The target is an antitoxin Xre/MbcA/ParS-like toxin-binding domain-containing protein from Pseudomonadota, and the sequence shown may be only one of its domains. The binder is a nanobody, a single antibody domain that reaches its target mainly through three loops, CDR1, CDR2 and CDR3. Residues are numbered sequentially along each chain shown.

Target sequence: MKRGQLICHCFLREALRAIRAAADQCGDLDRALFWYRNEPLPPFGYKTAEQLVSDGRTDDLLRYIASLETGAAG

Starting nanobody: QVQLQESGGGLVQPGGSLRLSCAASGDISRYSAMGWYRQSPGKQRELVATINSQGVTSHVYSVKGRFTISRENAKNAWYLQMNSLKPEDTGVYYCHAMRGLREDSWGQGTQVTVSS

In its modelled pose, the starting nanobody gathered around the target's Phe34. Binder residues Ala33, Tyr37, Thr50 and His96 all rested against that ring. To one side, Ser32 hydrogen-bonded to the target's Glu39, and Gln54 lay against its Pro40 and Tyr46. To the other, CDR3 covered a helical surface: Met98 sat among Arg31, Phe34 and Trp35, Leu101 lay over Ala22, Gln25, Cys26 and Trp35, Arg102 hydrogen-bonded to Gln25, and Asp104 formed a salt bridge with Arg31.

Every verdict on binding below comes from a computed prediction of the interface, and the structures are modelled too; nothing was measured. Each variant was compared with the parent sequence, meaning the best design so far, and its mutations were kept only if it was predicted to bind better.

The first variant changed Ser32 to Tyr in CDR1. The serine had hydrogen-bonded to the target's Glu39 and touched Pro40. With Tyr32 in place, the binder was predicted to underperform the parent sequence, which stayed as it was. The tyrosine still lay against Glu39 and Pro40, but the hydrogen bond was gone. A small polar side chain probably suits this acidic neighbor better than a bulky ring.

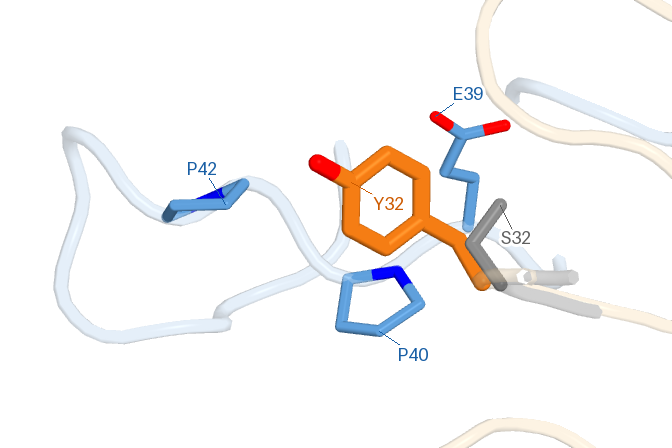
Ser32 to Tyr in close-up, with the old side chain in gray, the new one in orange, and the target's Glu39, Pro40 and Pro42 in blue. Here and below, any dashes link polar atoms that lie close in one sampled model; some don't hold up in repeat predictions, and the text doesn't count them.

The next variant combined Ser32 to Trp, Gly100 to Ser and Asp104 to Gln. Ser32 held its bond to Glu39, Gly100 made only slight contact with the target's Trp35 and Glu39, and Asp104 held its salt bridge with Arg31. The short version for the trio: predicted binding much worse, parent kept. The whole pose shifted. Trp32 and Ser100 found no lasting contact, while Gln104 hydrogen-bonded to the backbone of the target's Cys26. Losing the charge pair with Arg31 may have hurt, but the three mutations cannot be separated.

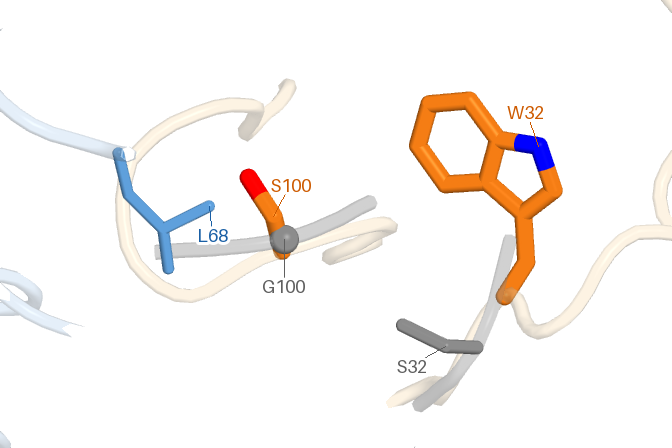
Ser32 to Trp and Gly100 to Ser, with the old binder laid onto the new pose and the target's Leu68 drawn.

Met98, in CDR3, sat against the target's Arg31, Phe34 and Trp35. This variant changed Met98 to Leu. If that mutation were made, binding would probably be untouched, according to the prediction, so the parent sequence stood. Leu98 rested on the same three residues, and both side chains are hydrophobic and of similar size, which likely explains the small effect.

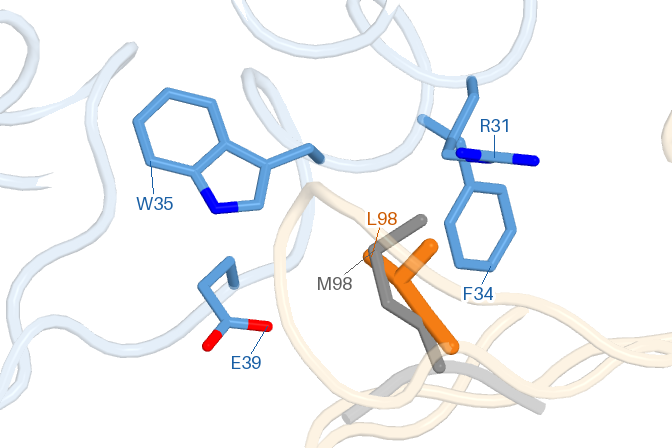
Met98 to Leu beside the target's Arg31, Phe34, Trp35 and Glu39.

Ala33 to Gln came next. The alanine, in CDR1, was tucked against the target's Phe34 and Asn38. With Gln33 in place, the binder was predicted to fall far behind the parent sequence, which was retained. The model gave no trustworthy placement, so there were no new contacts to read. The likely trouble is size: glutamine is much larger than alanine.

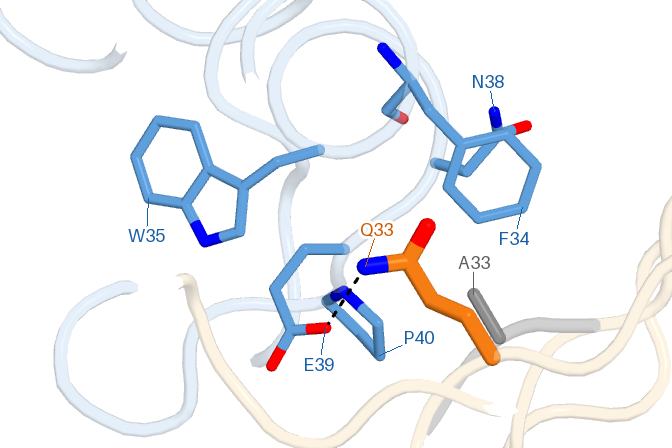
Ala33 to Gln near the target's Phe34, Trp35, Asn38, Glu39 and Pro40.

Another variant made three mutations: Asn52 to Thr, Gln54 to Asp and Asp104 to Leu. Asn52 had hydrogen-bonded to the backbone of the target's Asn38, Gln54 had covered Pro40 and Tyr46, and Asp104 had paired with Arg31. The short version for this set: much worse binding expected, parent unchanged. No dependable pose emerged. Leucine cannot form a salt bridge with Arg31, which may have contributed, though any of the three could be to blame.

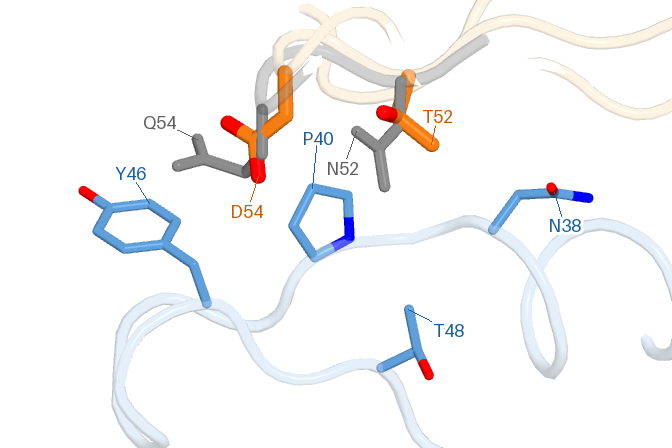
Asn52 to Thr and Gln54 to Asp near the target's Asn38, Pro40, Tyr46 and Thr48.

Ser32 to Asp, Ser58 to Ile and Leu101 to Trp were then tried together. Ser32 bonded to Glu39, Ser58 only grazed the target's Arg37, and Leu101 lay across Ala22, Gln25, Cys26 and Trp35. If all three were made, binding would probably be badly compromised, by the prediction, and the parent sequence was kept. The modelled placement was too uncertain to interpret. An aspartate facing the target's Glu39 would set two negative charges near each other, one plausible cause among several.

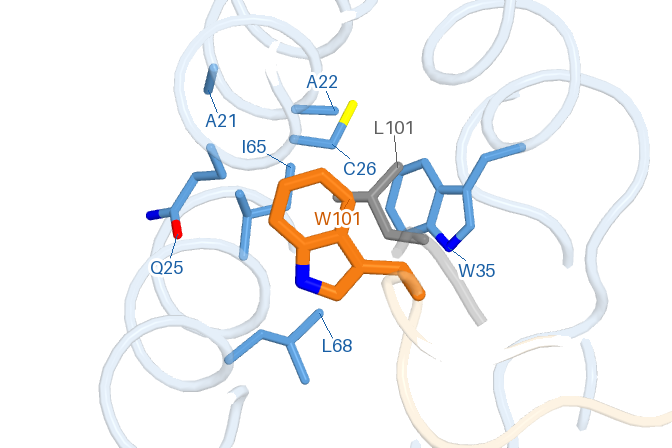
Leu101 to Trp near the target's Ala21, Ala22, Gln25, Cys26, Trp35, Ile65 and Leu68.

Position 98 was revisited with Met98 to Asp, replacing a hydrophobic side chain that touched the target's Arg31, Phe34 and Trp35. With Asp98 in place, the binder was predicted to do far worse than the parent sequence, which remained. Asp98 gained a salt bridge with Arg31 and still touched Phe34, but contact with Trp35 was lost. A charged group is probably a poor exchange for a greasy one beside these aromatic rings, even with an arginine at hand.

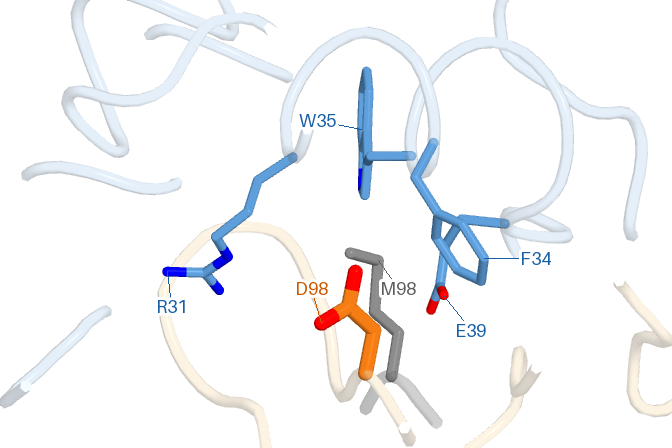
Met98 to Asp beside the target's Arg31, Phe34, Trp35 and Glu39.

The following variant joined Tyr31 to Phe, Thr50 to Ser and Gly100 to Asp. Tyr31 had no lasting contact with the target. Thr50, in CDR2, lay against Phe34 and Asn38 and hydrogen-bonded to Asn38, and Gly100 brushed Trp35 and Glu39. The short version for the three: better binding predicted, and all three were carried forward into a new parent sequence. Ser50 kept the hydrogen bond to Asn38 and the contact with Phe34, Phe31 still touched nothing steadily, and Asp100 only grazed Glu39. These contacts do not explain the gain, nor show which mutation earned it.

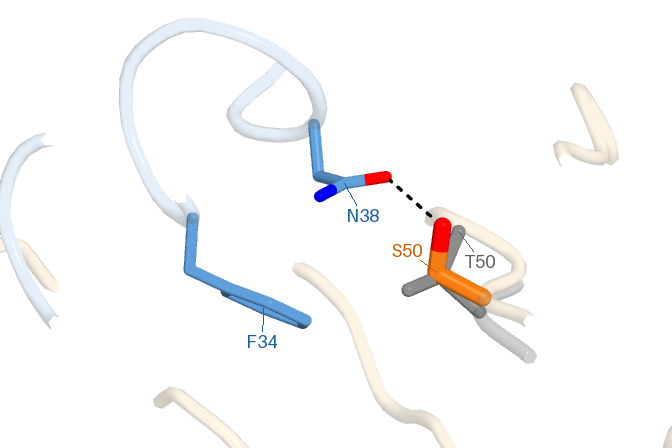
Thr50 to Ser near the target's Phe34 and Asn38.

On that new parent, Ala33 to Met, Ser53 to Asn and Arg102 to Asn were made together. Ala33 touched the target's Phe34 and Asn38, and Ser53 scarcely met Pro40. The side chain of Arg102 hydrogen-bonded to Gln25 and to the backbones of Gln25 and Leu68, while its own backbone bonded to Arg31. If these mutations were made, binding would probably be severely compromised, the prediction suggested, so none was kept. The model offered no firm pose. Methionine's bulk at position 33 is a reasonable suspect, but the set does not isolate it.

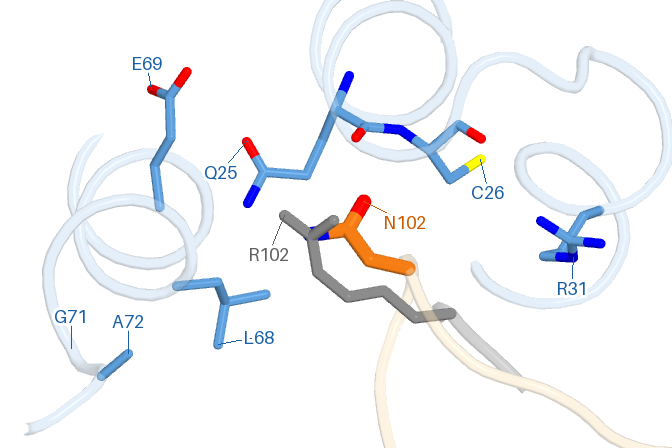
Arg102 to Asn near the target's Gln25, Cys26, Arg31, Leu68, Glu69, Gly71 and Ala72.

Asp104 to Glu tested a longer side chain with the same charge. The aspartate had rested on the target's Arg31 and formed a salt bridge with it. With Glu104 in place, the binder was predicted to underperform the parent sequence, which was left unchanged. The salt bridge survived, but Glu104 also came near the target's Asp28, and the backbone hydrogen bond from binder Arg102 to Arg31 disappeared. Since the charge was the same, the extra length probably fits less well here.

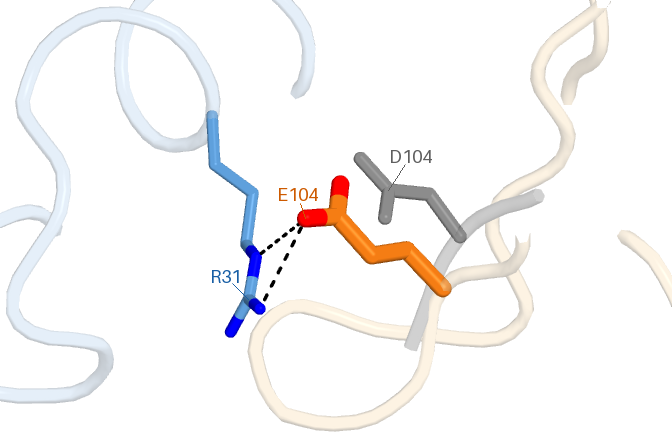
Asp104 to Glu near the target's Arg31.

Ala33 to Asp put an acid where the alanine had met the target's Phe34 and Asn38. The short version for this mutation: much worse predicted binding, with the parent sequence retained. Asp33 still touched Phe34 but not Asn38, and the pose moved. Ser32 lost its hydrogen bond to Glu39, and binder residues Tyr37 and Leu47 came away from Phe34. Aspartate is both larger than alanine and charged, a likely mismatch against an aromatic ring.

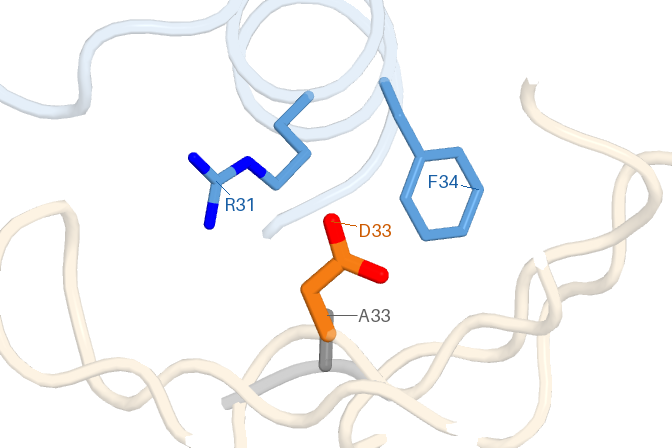
Ala33 to Asp, with the old binder laid onto the new pose and the target's Arg31 and Phe34 drawn.

Met98 to Leu was tried again, now in the newer parent sequence, where the methionine still sat against the target's Arg31, Phe34 and Trp35. If it were made in this setting, binding would probably be improved, according to the prediction, and Leu98 was carried forward. The leucine kept all three contacts, and the backbone of binder Leu101 gained a hydrogen bond to Arg31. Because the same swap had made little difference earlier, the surrounding sequence seems to matter, though the contacts do not settle why.

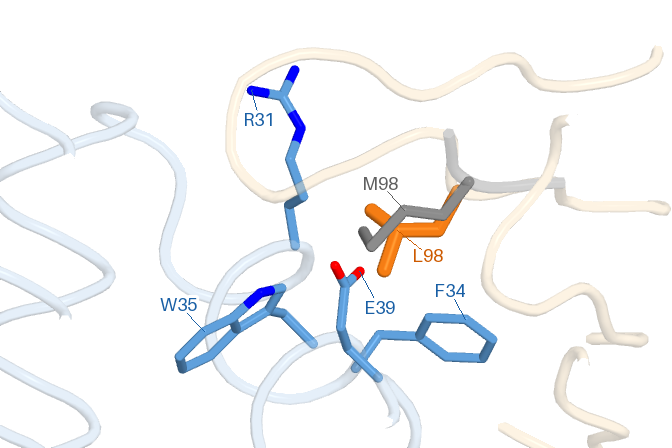
Met98 to Leu, in the newer parent sequence, beside the target's Arg31, Phe34, Trp35 and Glu39.

Leu98 to Asp then replaced that leucine, which touched Arg31, Phe34 and Trp35 on the target. With Asp98 in place, the binder was predicted to be far weaker than the parent sequence, which stayed. Asp98 formed a salt bridge with Arg31 and kept contact with Phe34, but lost Trp35 and drew near the target's Glu39, another acid. As before, a charge probably could not replace hydrophobic contact here.

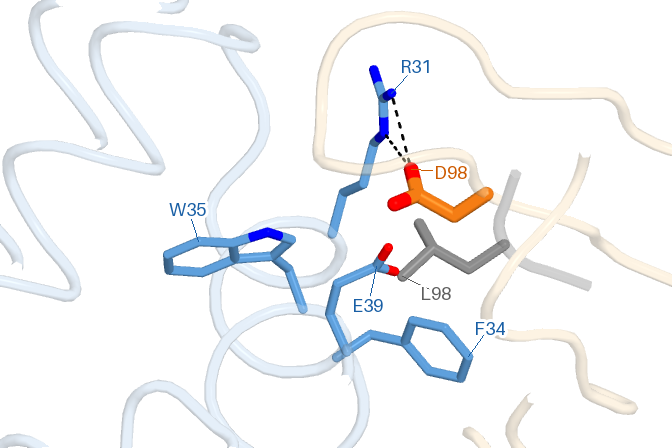
Leu98 to Asp beside the target's Arg31, Phe34, Trp35 and Glu39.

A further variant carried Ser32 to Asp, Leu101 to Gly and Glu103 to Asp. Ser32 bonded to the target's Glu39, Leu101 covered Ala22, Cys26 and Trp35, and Glu103 had only a faint contact with Arg31. The short version for this group: much worse binding predicted, no mutation kept. The pose could not be modelled with confidence. Glycine has no side chain to cover the patch under Leu101, a likely loss, though the other changes may have added to it.

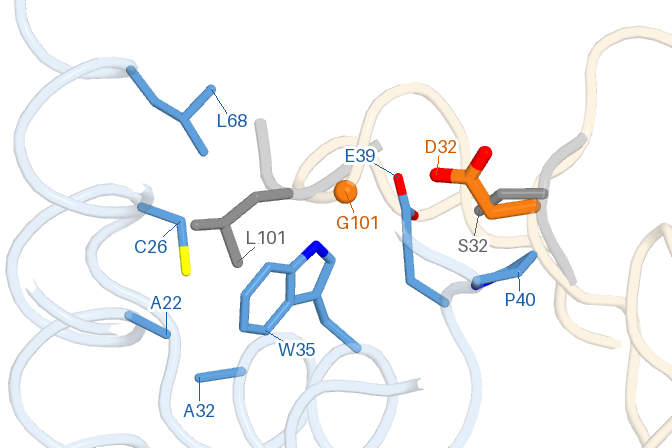
Leu101 to Gly and Ser32 to Asp, with the variant laid onto the earlier pose, near the target's Ala22, Cys26, Ala32, Trp35, Glu39, Pro40 and Leu68.

Ser50 to Lys, Leu101 to Val and Asp104 to Glu were combined next. Ser50 touched the target's Phe34 and hydrogen-bonded to Asn38, Leu101 covered Ala22, Cys26 and Trp35, and Asp104 paired with Arg31. If these were made, binding would probably be greatly compromised, by the prediction, and the parent sequence stood. Again the placement was unreliable. Lysine is far larger than serine and charged, so it may not fit beside Phe34, but the blame cannot be assigned.

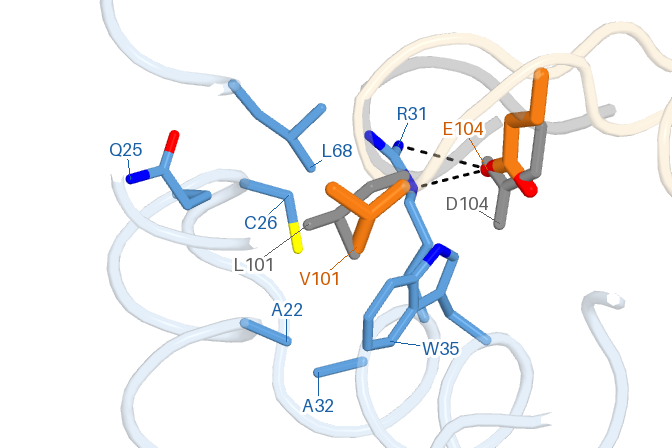
Leu101 to Val and Asp104 to Glu near the target's Ala22, Gln25, Cys26, Arg31, Ala32, Trp35 and Leu68.

Gln54 to Ile turned to CDR2, where the glutamine lay against the target's Pro40 and Tyr46. With Ile54 in place, the binder was predicted to match the parent sequence, so the glutamine was kept. Isoleucine touched the same two residues. The glutamine had made no hydrogen bond to the target here, so losing its polar group probably cost little.

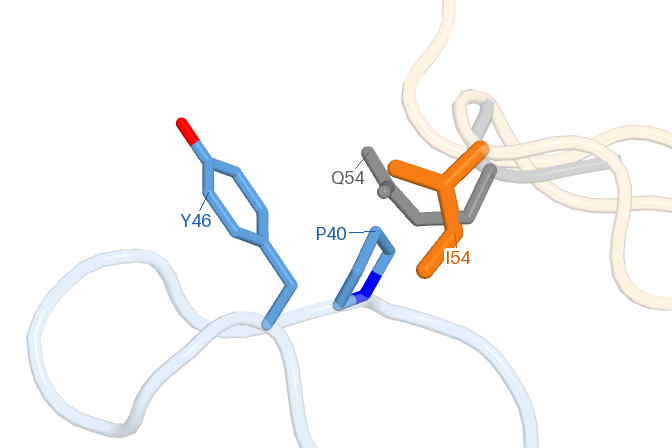
Gln54 to Ile near the target's Pro40 and Tyr46.

Arg102 to Phe removed a well-connected side chain: the arginine hydrogen-bonded to the target's Gln25 and to the backbones of Gln25 and Glu69, while its own backbone bonded to Arg31. The short version for this mutation: better predicted binding, and Phe102 was carried forward. Those hydrogen bonds went, as did a salt bridge between binder Arg45 and the target's Asp30. In their place the ring settled against Gln25, Cys26 and Leu68. Hydrophobic contact, particularly with Leu68, probably outweighed the lost polar links.

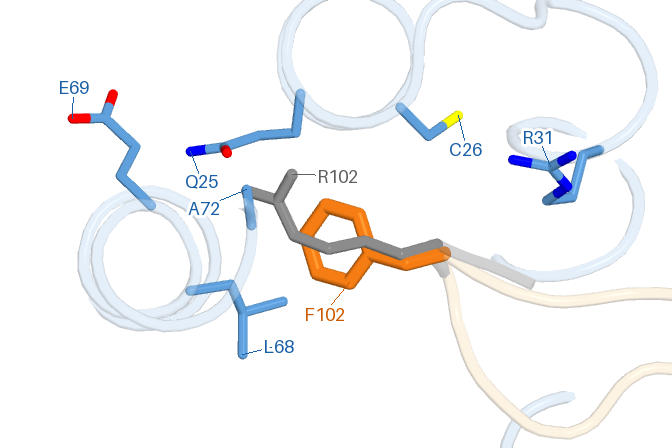
Arg102 to Phe near the target's Gln25, Cys26, Arg31, Leu68, Glu69 and Ala72.

Ala33 to Leu asked whether a purely hydrophobic side chain could replace the alanine against the target's Phe34 and Asn38. If it were made, binding would probably be badly compromised, the prediction indicated, and Ala33 stayed. Leu33 touched both residues, yet its neighbors lost contacts: Tyr37 with Phe34, Asn52 with the backbone of Asn38, and Ser58 with Arg37. The added bulk probably disturbed the close fit around it.

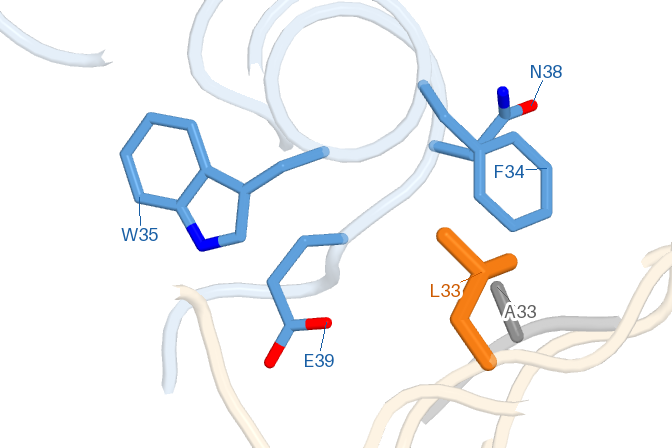
Ala33 to Leu near the target's Phe34, Trp35, Asn38 and Glu39.

Gln54 to Leu offered another hydrophobic choice where the glutamine met the target's Pro40 and Tyr46. With Leu54 in place, the binder was predicted to perform on a par with the parent sequence, and Gln54 was retained. The leucine kept Pro40 but lost Tyr46, while binder Ser32 came to rest on Glu39. This position probably contributes modest contact that several side chains can supply.

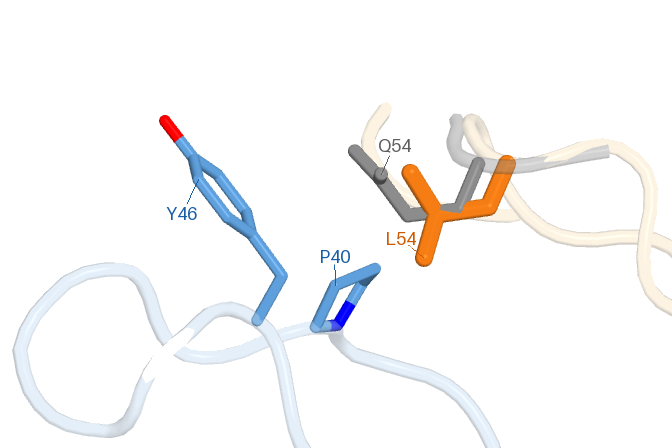
Gln54 to Leu near the target's Pro40 and Tyr46.

The overall best was therefore the parent sequence with Phe31, Ser50, Leu98, Asp100 and Phe102, predicted to bind far better than the starting nanobody.

Best design: QVQLQESGGGLVQPGGSLRLSCAASGDISRFSAMGWYRQSPGKQRELVASINSQGVTSHVYSVKGRFTISRENAKNAWYLQMNSLKPEDTGVYYCHALRDLFEDSWGQGTQVTVSS

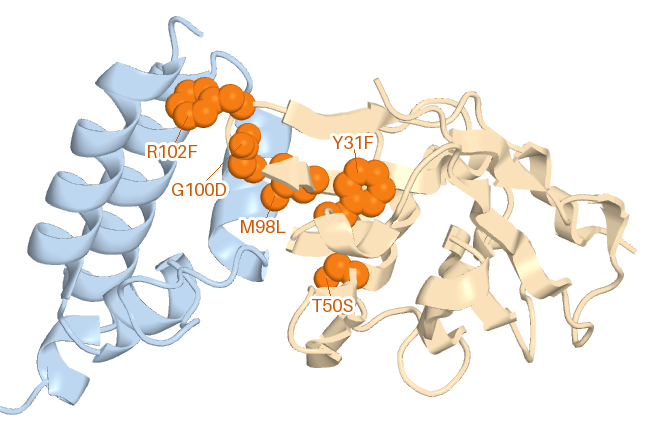
The whole complex, with the target in pale blue, the binder in pale orange, and the side chains that differ from the start as orange spheres.

What this target wants, as far as the predictions favor anything, is a snug hydrophobic center with selected polar contacts around it. Binder position 33 faces Phe34 and Asn38 and favors small alanine: glutamine, aspartate and leucine each did much worse alone. Position 98, against Arg31, Phe34 and Trp35, favors leucine or methionine, and aspartate should be avoided despite the nearby arginine. Position 102 favors phenylalanine over arginine, next to Cys26 and Leu68.

Position 104 favors aspartate, paired with Arg31; glutamate alone was worse, and the neutral replacements were tried only in company. Position 32 favors serine near Glu39, with tyrosine worse on its own and tryptophan and aspartate tested only in combinations. Leucine at 101 looks worth keeping over Ala22, Cys26 and Trp35, but tryptophan, glycine and valine all arrived alongside other mutations, so that advice is tentative. Serine at 50 is compatible with the best design, though its own share of the gain is unknown. Position 54 is more forgiving: glutamine, isoleucine and leucine were predicted to be about equal beside Pro40.